# Mutating an antibody Fv against an Azospirillum 4Fe-4S ferredoxin-type protein

The target is a 4Fe-4S ferredoxin-type domain-containing protein from Azospirillum.

Target sequence: MAISRADLFRGRLRSESRPSEAPQALEARIGAACLSYTGTDCRMCGDHCDHGAIRFRPLGRGRWLPIVEEGGCTGCGDCAAVCPVKAVTMEPVAA

Starting Fv, with each chain numbered sequentially: VH: QVQLVQSGAEVKKPGASVKVSCKAFGYTDTGIAIHWVRQAPGQGLEWVGWISLFSGYANYAQKFQGRVTMTRDTSISTAYMELSRLRSDDTAVYYCARRGGGYYALAIWGQGTMVTVSS VL: DIQMTQSPSSVSASVGDRVTIACRASESVRNFLNWYQQRPGKAPQLLIMAASYLQSGVPSRFSGSGSGTDFTLTINSLQPEDFATYYCQQFVKNPRTFGGGTKLEIK

Computed backbone of the complex, before any changes:
């Protein structure tokens, strides 16, 4: 029982990663839990994006729409790591 | 195949401006940044900045802030880099480049545009 | 700015030799490091992405390793077409910076 589960995980990990394959491109996506949507002036993700890829558009009444510029995002994940409400996820770049 | 084709060589005097174009052929994802990288004769590579073909939003290396302007025209899949108040040390080959399909490495490069600044 | 330091600045080697080129970052770049090859008069070409992943079409004699601040490009069994300048490049933060290059000359 226990040994076969370990073998299964190892086999799956080996099949997901190969030296000659390009790594999957990721980009940040900022979801509905973001505090800026409700009037809290949270800019943690933008402040921690060393690429200048996150900007904020005013929605009125103290609310802001965070926008990830896909062309500037490197998939580093720093914005997700600092988000106080885990509103930021790192997702595969859409075709 | 995606290709980037740049405008031809330019000779400019100090104080002038130059505008280099970079046209994408084949399929172009309009969300992809076009990066600009320059190389002075006999020297290494220096990143200038990037522009989104989709939004037109751009980010410049601090060294060029105030002298460089990047624009784009989505109707012809073309990015532009304009450098003003040229100096002799701006003499370089200017490349545009973008990522390939699977990662953020610059897999696709234009042929380069030589800009010579001389008095 | 993250400074990328390459060594050696040039190397002479014979066909068939193993050549190692080092790249050191002034602060951690994780695995956000690419290698490019530039032949004289040509645009750079991507060799390796994310420190160790070969770009499509790159011969298997090329390999990359390292993480954090110390990285290595290795060419096993050097061929005449490998005569070029090699650049590392970090992309963990802007400005994206390149190493100073390593010129590989065939003896």
């Amino acid at each position: 029982m226990a040994i076969s589960r370990a073998d299964l995980f190892r086999g799956r990990l080996r099949s997901e990663s190969r030296p000659s394959e390009a790594p999957q491109a990721l980009e940040a996506r900022i979801g509905a839990a973001c505090l800026s949507y409700t009037g809290t002036d949270c800019r943690m993700c933008g402040d921690h994006c060393d690429h200048g890829a996150i900007r904020f558009r005013p929605l009125g009444r103290g609310r802001w729409l965070p926008i990830v510029e896909e062309g500037g995002c490197t998939g580093c994940g720093d914005c997700a790591a600092v988000c106080p409400v885990k509103a930021v996820t790192m997702e595969p770049v859409a075709a | 195949q995606v290709q980037l084709v740049q405008s031809g060589a330019e000779v400019k005097k100090p104080g002038a401006s130059v505008k280099v174009s970079c046209k994408a052929f084949g399929y172009t994802d309009t969300g992809i940044a076009i990066h600009w990288v320059r190389q002075a004769p006999g020297q290494g590579l220096e990143w200038v900045g990037w522009i989104s073909l989709f939004s037109g939003y751009a980010n410049y290396a601090q060294k060029f802030q105030g002298r460089v302007t990047m624009t784009r025209d989505t109707s012809i899949s073309t990015a532009y880099m304009e450098l003003s108040r040229l100096r002799s040390d701006d003499t370089a080959v200017y490349y545009c480049a973008r990522r390939g399909g699977g990662y953020y490495a610059l897999a696709i490069w234009g042929q380069g545009t030589m800009v010579t600044v001389s008095s | 700015d993250i400074q990328m330091t390459q060594s050696p600045s040039s190397v002479s080697a014979s066909v068939g030799d193993r050549v190692t080129i080092a790249c050191r970052a002034s602060e951690s770049v994780r695995n956000f490091l690419n290698w490019y090859q530039q032949r004289p008069g040509k645009a750079p070409q991507l060799l390796i992405m994310a420190a160790s992943y070969l770009q499509s079409g790159v011969p298997s004699r090329f390999s990359g390793s390292g993480s954090g601040t110390d990285f290595t490009l290795t060419i096993n069994s050097l061929q005449p077409e490998d005569f070029a300048t090699y650049y590392c490049q970090q992309f963990v933060k802007n400005p994206r910076t390149f190493g100073g290059g390593t010129k590989l000359e065939i003896k």

All structures and binding outcomes described here are computed predictions, not measurements.

Trial 1. The first mutation is light-chain V92D, in CDR-L3. The starting Fv cannot be placed reliably on the target, so no contacts can be assigned to the valine. The mutation is predicted to be beneficial, and the variant becomes the current lead. Light-chain Asp92 forms a hydrogen bond through its backbone to target His51. Valine has the same backbone groups, so the aspartate may help indirectly, perhaps by favoring a loop conformation that presents them to the target.

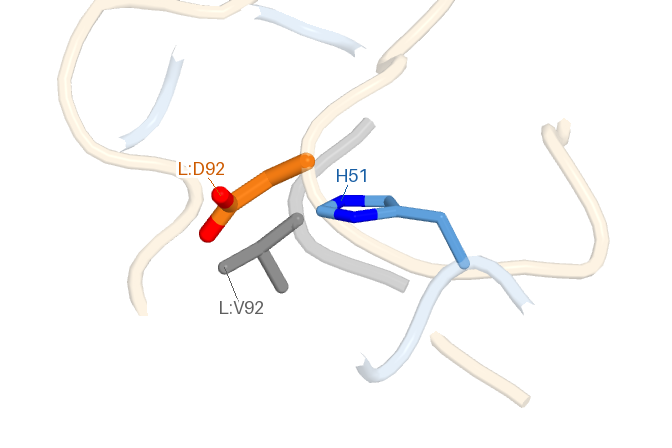
Light-chain V92D beside target His51, with the old side chain in gray, the new one in orange and the target in blue. The close-ups each come from a single predicted structure, whose polar contacts are dashed; only those that persist from model to model count as bonds in the text.

Trial 2. Heavy-chain Y104P replaces a CDR-H3 tyrosine that lies against target Ala25, Cys73, Thr74 and Gly75 and hydrogen-bonds to the backbone of target Leu26. Predicted affinity increases, and the mutation is carried forward. The proline rests only on target Thr74, but the pose shifts and heavy-chain Arg99 gains hydrogen bonds to the backbone of target Gly71 and Cys73. Packing is lost between heavy-chain Trp50 and target Gly71, and between light-chain Tyr53 and target Arg18. The small, rigid proline probably lets CDR-H3 settle where the arginine can reach the target, a gain that seems to outweigh the lost contacts.

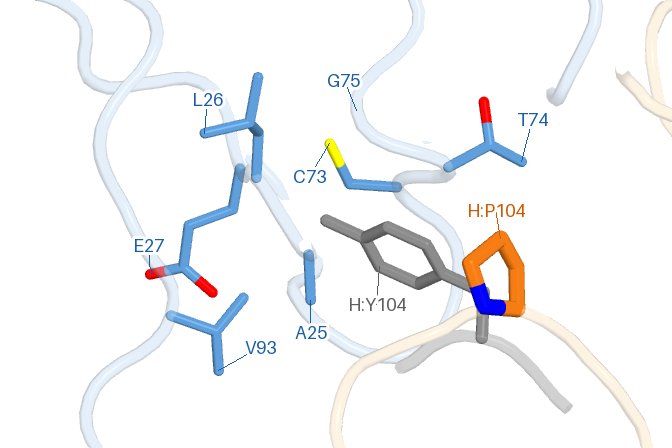
Heavy-chain Y104P with target Ala25, Leu26, Cys73, Thr74 and Gly75.

Trial 3. Heavy-chain R99V is combined with light-chain Y53I. The CDR-H3 arginine bonds to the backbone of target Gly71 and Cys73, while the CDR-L2 tyrosine covers target Ala22 and Pro23. The pair is predicted to be strongly deleterious and is dropped. In a shifted pose, the valine has no lasting contact with the target. The isoleucine retains target Pro23 and heavy-chain Tyr103 gains a hydrogen bond to that proline's backbone, but light-chain Met49 and Ala50 no longer pack against it. Both mutations remove interactions, so their shares of the loss cannot be separated.

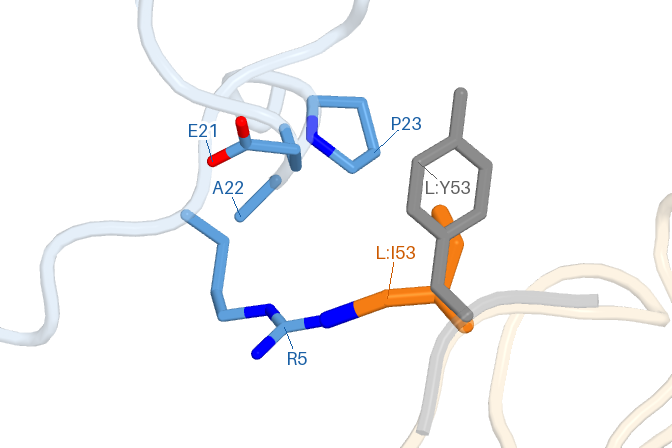
Light-chain Y53I with target Arg5, Glu21, Ala22 and Pro23.

Trial 4. Light-chain F32W changes the CDR-L1 phenylalanine that sits against target Cys76. Predicted affinity decreases sharply, and the current lead stands. The tryptophan sits against the same cysteine, so the contacts do not explain the result. One possibility is that the larger indole fits poorly in a space suited to a phenyl ring.

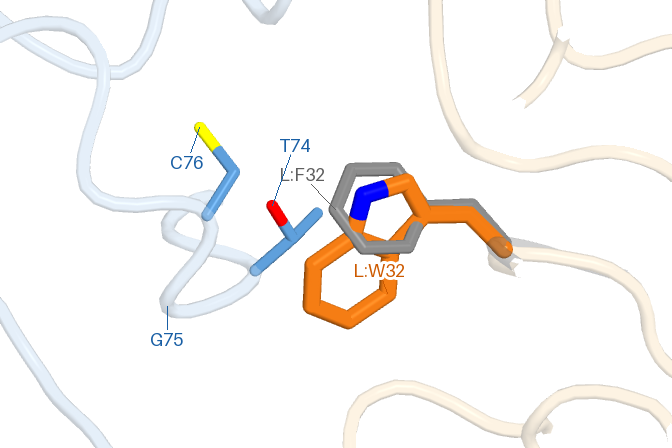
Light-chain F32W with target Thr74, Gly75 and Cys76, the earlier binder superimposed on the new pose.

Trial 5. Heavy-chain Y103E exchanges a CDR-H3 tyrosine, whose side chain lies across target Pro23 and Ala25, for glutamate. This is expected to reduce affinity greatly and is not kept. The variant has no dependable modelled pose from which to read new contacts. Proline and alanine offer small nonpolar surfaces that an aromatic ring can cover, whereas a carboxylate would probably have to shed water there with little in return.

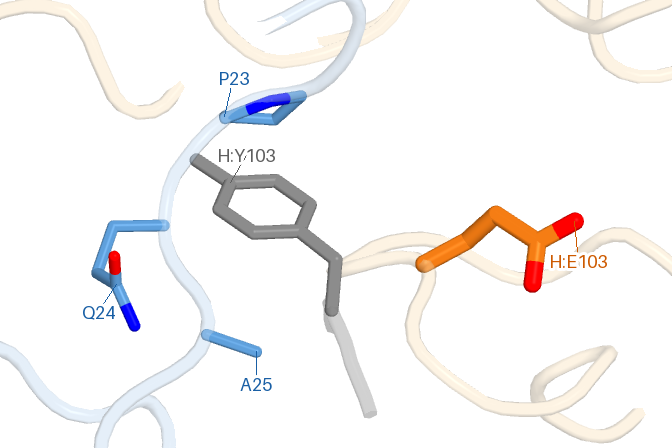
Heavy-chain Y103E with target Pro23, Gln24 and Ala25, the variant superimposed on the earlier design's pose.

Trial 6. Light-chain Y53K puts lysine in place of the tyrosine that covers target Ala22 and Pro23. The mutation is predicted to be highly deleterious, so the tyrosine stays. Again the complex cannot be modelled with confidence. Because this mutation is made alone, it shows that the position matters in its own right. A flexible, charged chain is likely a poor substitute for a flat ring against proline.

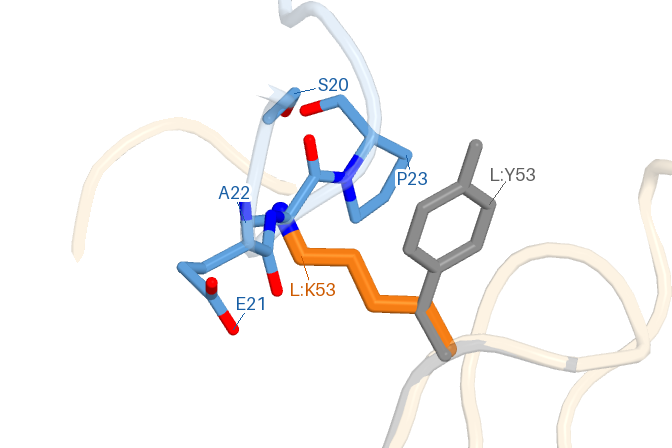
Light-chain Y53K with target Ser20, Glu21, Ala22 and Pro23, the variant superimposed on the earlier design's pose.

Trial 7. Heavy-chain T30N alters a CDR-H1 threonine that has no consistent contact with the target. It is predicted to be neutral, and the current lead is unchanged. The asparagine grazes target Glu70, and elsewhere light-chain Asn94 gains a hydrogen bond to target His51. The position appears to lie at the rim of the interface, where one small polar residue serves about as well as the other.

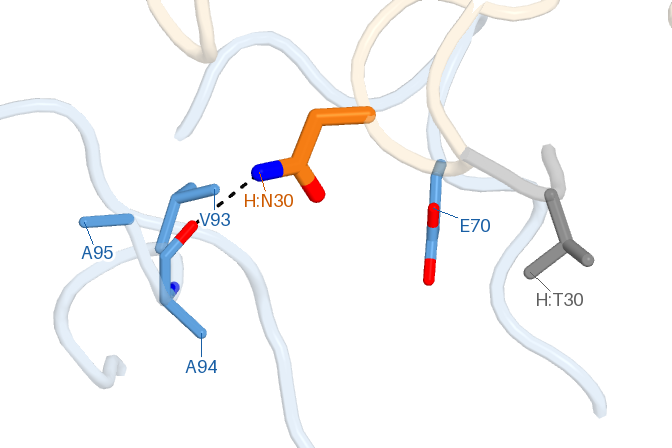
Heavy-chain T30N with target Glu70, Val93, Ala94 and Ala95, the earlier binder superimposed on the new pose.

Trial 8. Light-chain F91N replaces the CDR-L3 phenylalanine that presses against target Thr74. A large decrease in predicted affinity follows, and the mutation is discarded. The asparagine makes only glancing contact with target His51 and Thr74. Heavy-chain Arg99 also loses its hydrogen bond to target Gly71, and heavy-chain Tyr103 its packing against target Ala25. These effects on the other chain suggest that the phenyl ring both covers the threonine and helps hold CDR-H3 in position.

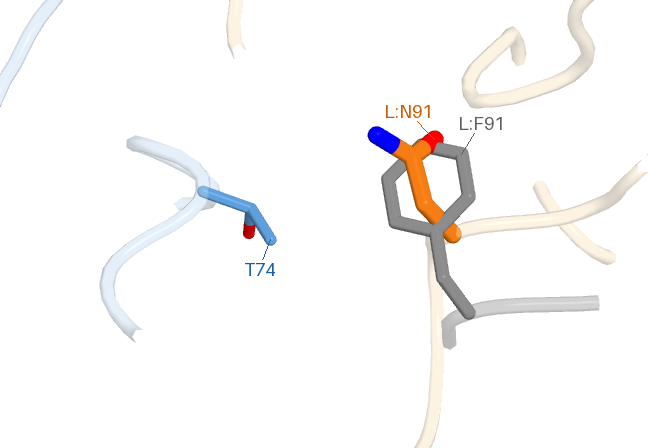
Light-chain F91N with target Thr74.

Trial 9. Heavy-chain Y103H substitutes histidine for the tyrosine over target Pro23 and Ala25. The change is expected to reduce affinity and is not adopted. The histidine only brushes target Ala25. Heavy-chain Gly102 gains a backbone-to-backbone hydrogen bond with that alanine, but heavy-chain Arg99 loses its bonds to target Gly71 and Cys73. The smaller, more polar ring seems to be an incomplete replacement for tyrosine, although it costs less than glutamate does.

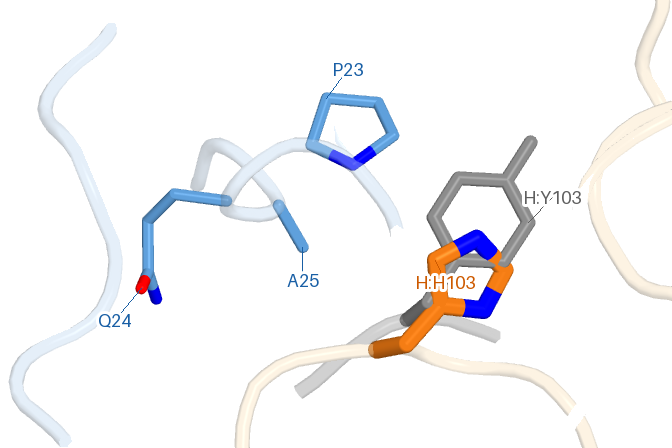
Heavy-chain Y103H with target Pro23, Gln24 and Ala25.

Trial 10. Light-chain F91Q returns to the phenylalanine against target Thr74, this time with glutamine. Predicted affinity decreases, and the phenylalanine is retained. The new residue's backbone hydrogen-bonds to target His51 and heavy-chain Trp50 regains target Gly71, yet heavy-chain Arg99 loses both bonds to the target backbone. Glutamine does less harm than asparagine, possibly because it fills more of the vacated space. Both amides disturb the arginine, which supports a structural role for the ring.

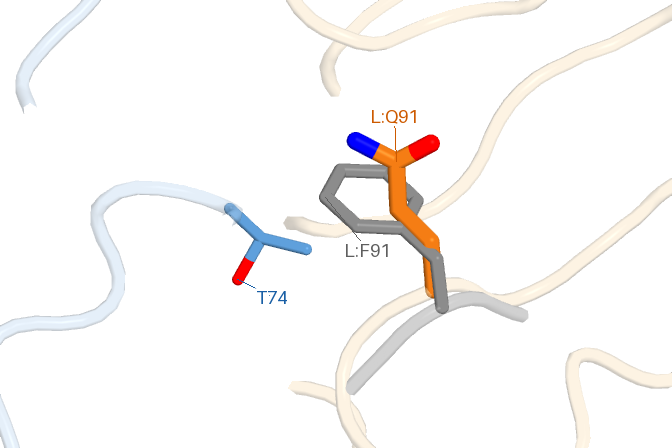
Light-chain F91Q with target Thr74.

Trial 11. Heavy-chain R99Q places glutamine where arginine bonds to the backbone of target Gly71 and Cys73. The mutation is predicted to be deleterious, leaving the current lead as it is. The glutamine just reaches target Gly71 and makes neither bond. An amide can donate hydrogen bonds, but this site probably needs the reach of arginine and the multiple donors of its guanidinium group.

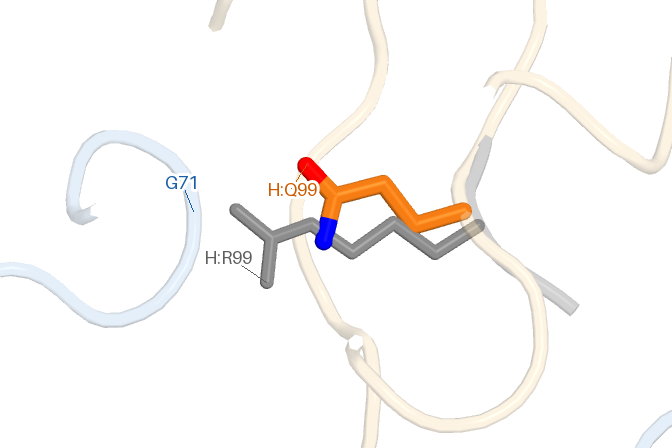
Heavy-chain R99Q with target Gly71, the earlier binder superimposed on the new pose.

Trial 12. Light-chain F32L swaps the phenylalanine against target Cys76 for leucine. It is expected to reduce affinity and is set aside. Leucine is hydrophobic too, but it keeps only marginal contact with the cysteine. With both the larger tryptophan and the smaller leucine disfavored, the site seems to select for size and shape as well as nonpolar character.

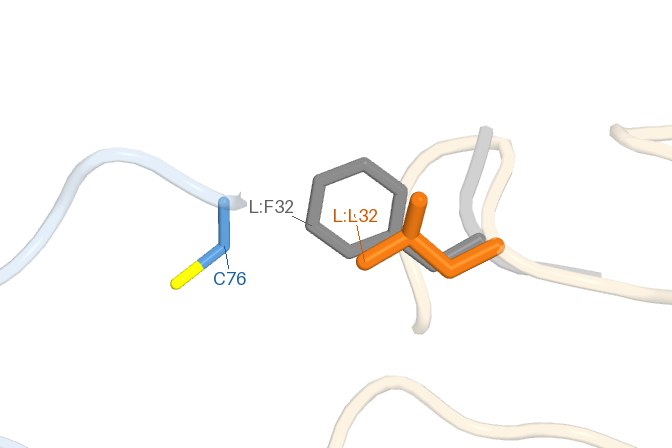
Light-chain F32L with target Cys76.

Trial 13. Heavy-chain Y103H is paired with light-chain Y53R. Both tyrosines contact target Pro23, with the first also meeting target Ala25 and the second target Ala22. Together the mutations are predicted to be deleterious, and neither is kept. The pose shifts, leaving the histidine against target Ala25 and the new arginine skimming target Pro23, Gln24 and Ala25. Heavy-chain Trp50 gains packing and a hydrogen bond at target Gly71, while heavy-chain Ala33 loses its packing there. Heavy-chain Arg99 trades its two hydrogen bonds for contact with target Glu70. Those bonds also disappear with the histidine alone, so the contribution of light-chain Arg53 is uncertain.

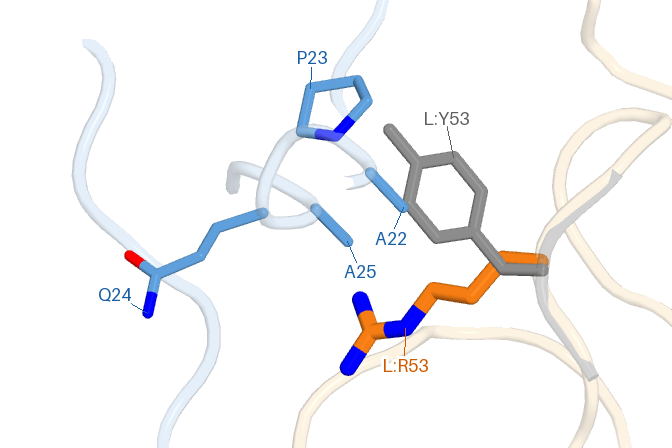
Light-chain Y53R with target Ala22, Pro23, Gln24 and Ala25, the earlier binder superimposed on the new pose.

Trial 14. Heavy-chain R99T introduces threonine in place of the arginine that bridges target Gly71 and Cys73. Predicted affinity decreases, so the arginine remains. The threonine makes no persistent target contact, and renewed packing of heavy-chain Trp50 against target Gly71 does not compensate. Like valine and glutamine, threonine appears too short to bond to this stretch of backbone.

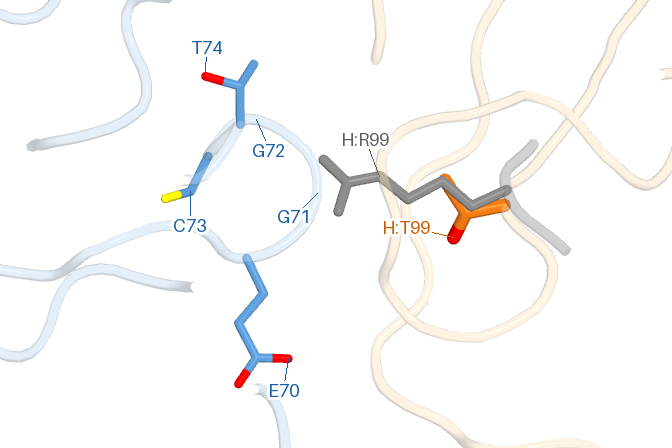
Heavy-chain R99T with target Glu70, Gly71, Gly72, Cys73 and Thr74.

Trial 15. Heavy-chain S52R is made together with light-chain Y53N. The CDR-H2 serine lightly touches target Glu69, and the tyrosine covers target Ala22 and Pro23. The combination is expected to reduce affinity severely and is rejected. No reliable pose emerges, so there is no evidence that the arginine pairs with the nearby glutamate. Loss of the tyrosine ring would fit trial 6, but crowding by the arginine could also contribute.

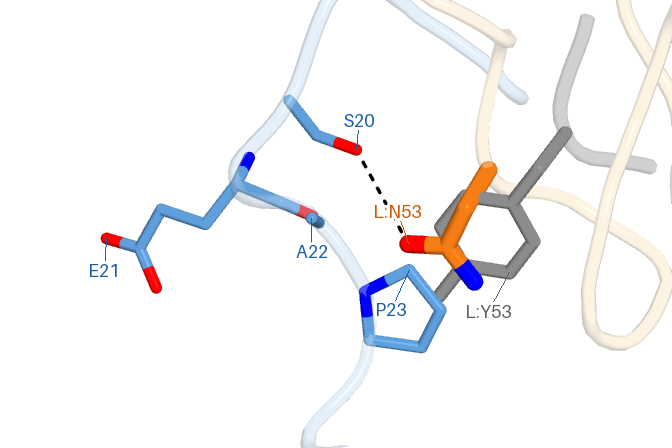
Light-chain Y53N with target Ser20, Glu21, Ala22 and Pro23.

Trial 16. Heavy-chain Y103D converts the tyrosine over target Pro23 and Ala25 to aspartate. The mutation is predicted to be strongly deleterious, and the current lead is retained. The aspartate scarcely meets target Ala25, and the pose shifts. Heavy-chain Arg99 gives up its two hydrogen bonds for a salt bridge with target Glu27, and heavy-chain Pro104 loses target Thr74. New hydrogen bonds join heavy-chain Gly102 to the backbone of target Ala25, and light-chain Arg96 to that of target Gly72. These polar gains apparently cannot replace the original arrangement. As with glutamate, an acid seems ill suited to this nonpolar patch.

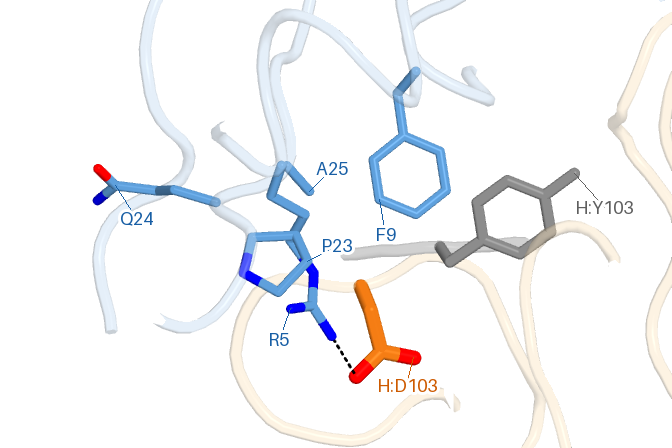
Heavy-chain Y103D with target Arg5, Phe9, Pro23, Gln24 and Ala25.

Trial 17. Heavy-chain S52H changes only the serine that lightly touches target Glu69. Predicted affinity decreases, and the serine is kept. The histidine makes faint contacts with target Glu69, Glu70 and Gly71, while light-chain Asn94 loses its packing against target His51. The added bulk may nudge the Fv out of position without supplying a firm interaction, a reading also compatible with the arginine in trial 15.

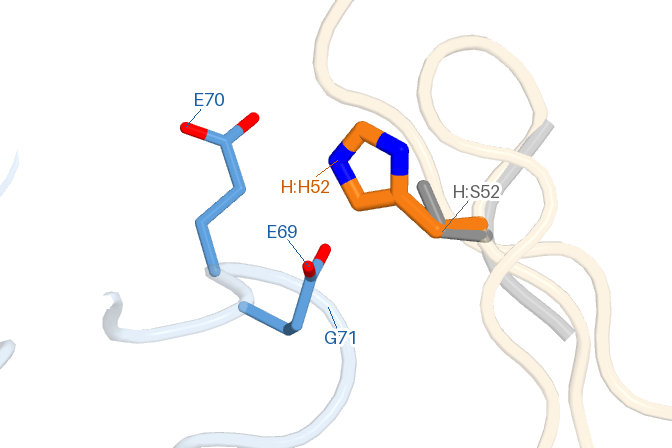
Heavy-chain S52H with target Glu69, Glu70 and Gly71.

Trial 18. Light-chain D92N and light-chain R96W are combined in CDR-L3. The aspartate bonds through its backbone to target His51 and lies near the similarly charged target Asp78, while the arginine grazes target Gly72 and Thr74. The pair is expected to enhance affinity, and the variant becomes the current lead. The asparagine preserves the backbone hydrogen bond, the new tryptophan has no stable target contact, and heavy-chain Trp50 regains its packing against target Gly71. The neutral amide plausibly relieves repulsion from target Asp78, and the tryptophan may improve packing within the Fv. Neither mutation is tested alone, so the gain belongs to the pair.

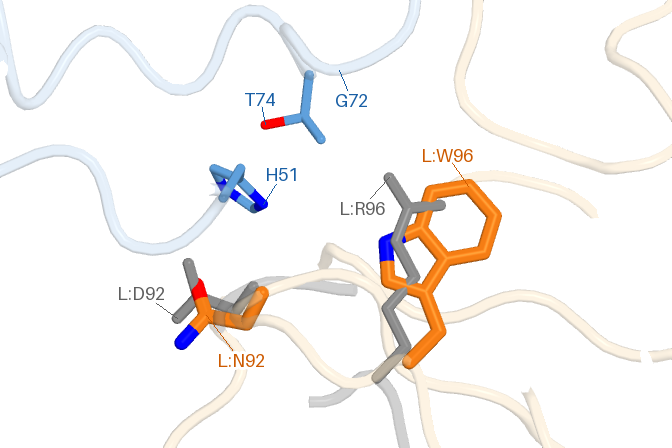
Light-chain D92N and R96W with target His51, Gly72 and Thr74.

The best design overall is the variant from trial 18, which differs from the start by heavy-chain Y104P and light-chain V92N and R96W. Its predicted affinity is far higher than that of the starting Fv, and its interface is modelled with confidence.

Final Fv: VH: QVQLVQSGAEVKKPGASVKVSCKAFGYTDTGIAIHWVRQAPGQGLEWVGWISLFSGYANYAQKFQGRVTMTRDTSISTAYMELSRLRSDDTAVYYCARRGGGYPALAIWGQGTMVTVSS VL: DIQMTQSPSSVSASVGDRVTIACRASESVRNFLNWYQQRPGKAPQLLIMAASYLQSGVPSRFSGSGSGTDFTLTINSLQPEDFATYYCQQFNKNPWTFGGGTKLEIK

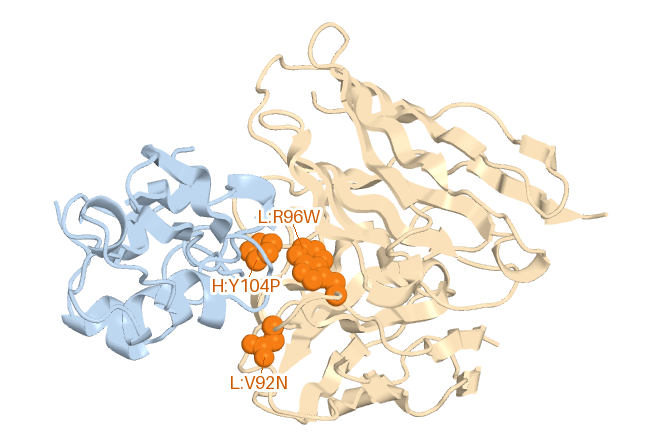
The whole final complex, with the target in pale blue, the binder in pale orange and the side chains that differ from the start as orange spheres.

Against this target, the predictions favor a binder that hydrogen-bonds to exposed backbone and covers small nonpolar surfaces with well-fitted rings. The backbone of target Gly71 and Cys73 is best served by the long hydrogen-bond donor heavy-chain Arg99, with heavy-chain Ala33 and Trp50 lying against the glycine. Target Thr74 takes the compact heavy-chain Pro104 and the ring of light-chain Phe91, and target Cys76 prefers light-chain Phe32 to either alternative tried. Around target Pro23, the favored residues are two tyrosines, heavy-chain Tyr103 and light-chain Tyr53, supported by light-chain Met49 and Ala50.

Polar contacts complete the modelled interface, although most are not tested by mutation. Heavy-chain Ser55 hydrogen-bonds to target Glu69, and heavy-chain Tyr57 to the backbone of target Gly52. Light-chain Asn92, Lys93 and Asn94 engage target Asp50 and His51, largely through backbone hydrogen bonds. Light-chain Arg30 forms a salt bridge with target Asp78, near which a neutral polar residue may be preferable to an acid.

The predictions disfavor charged or smaller polar replacements for the interface rings, shorter side chains in place of heavy-chain Arg99, and added bulk in place of heavy-chain Ser52. New contacts elsewhere do not rescue any variant that loses the hydrogen bonds from heavy-chain Arg99 to the target backbone.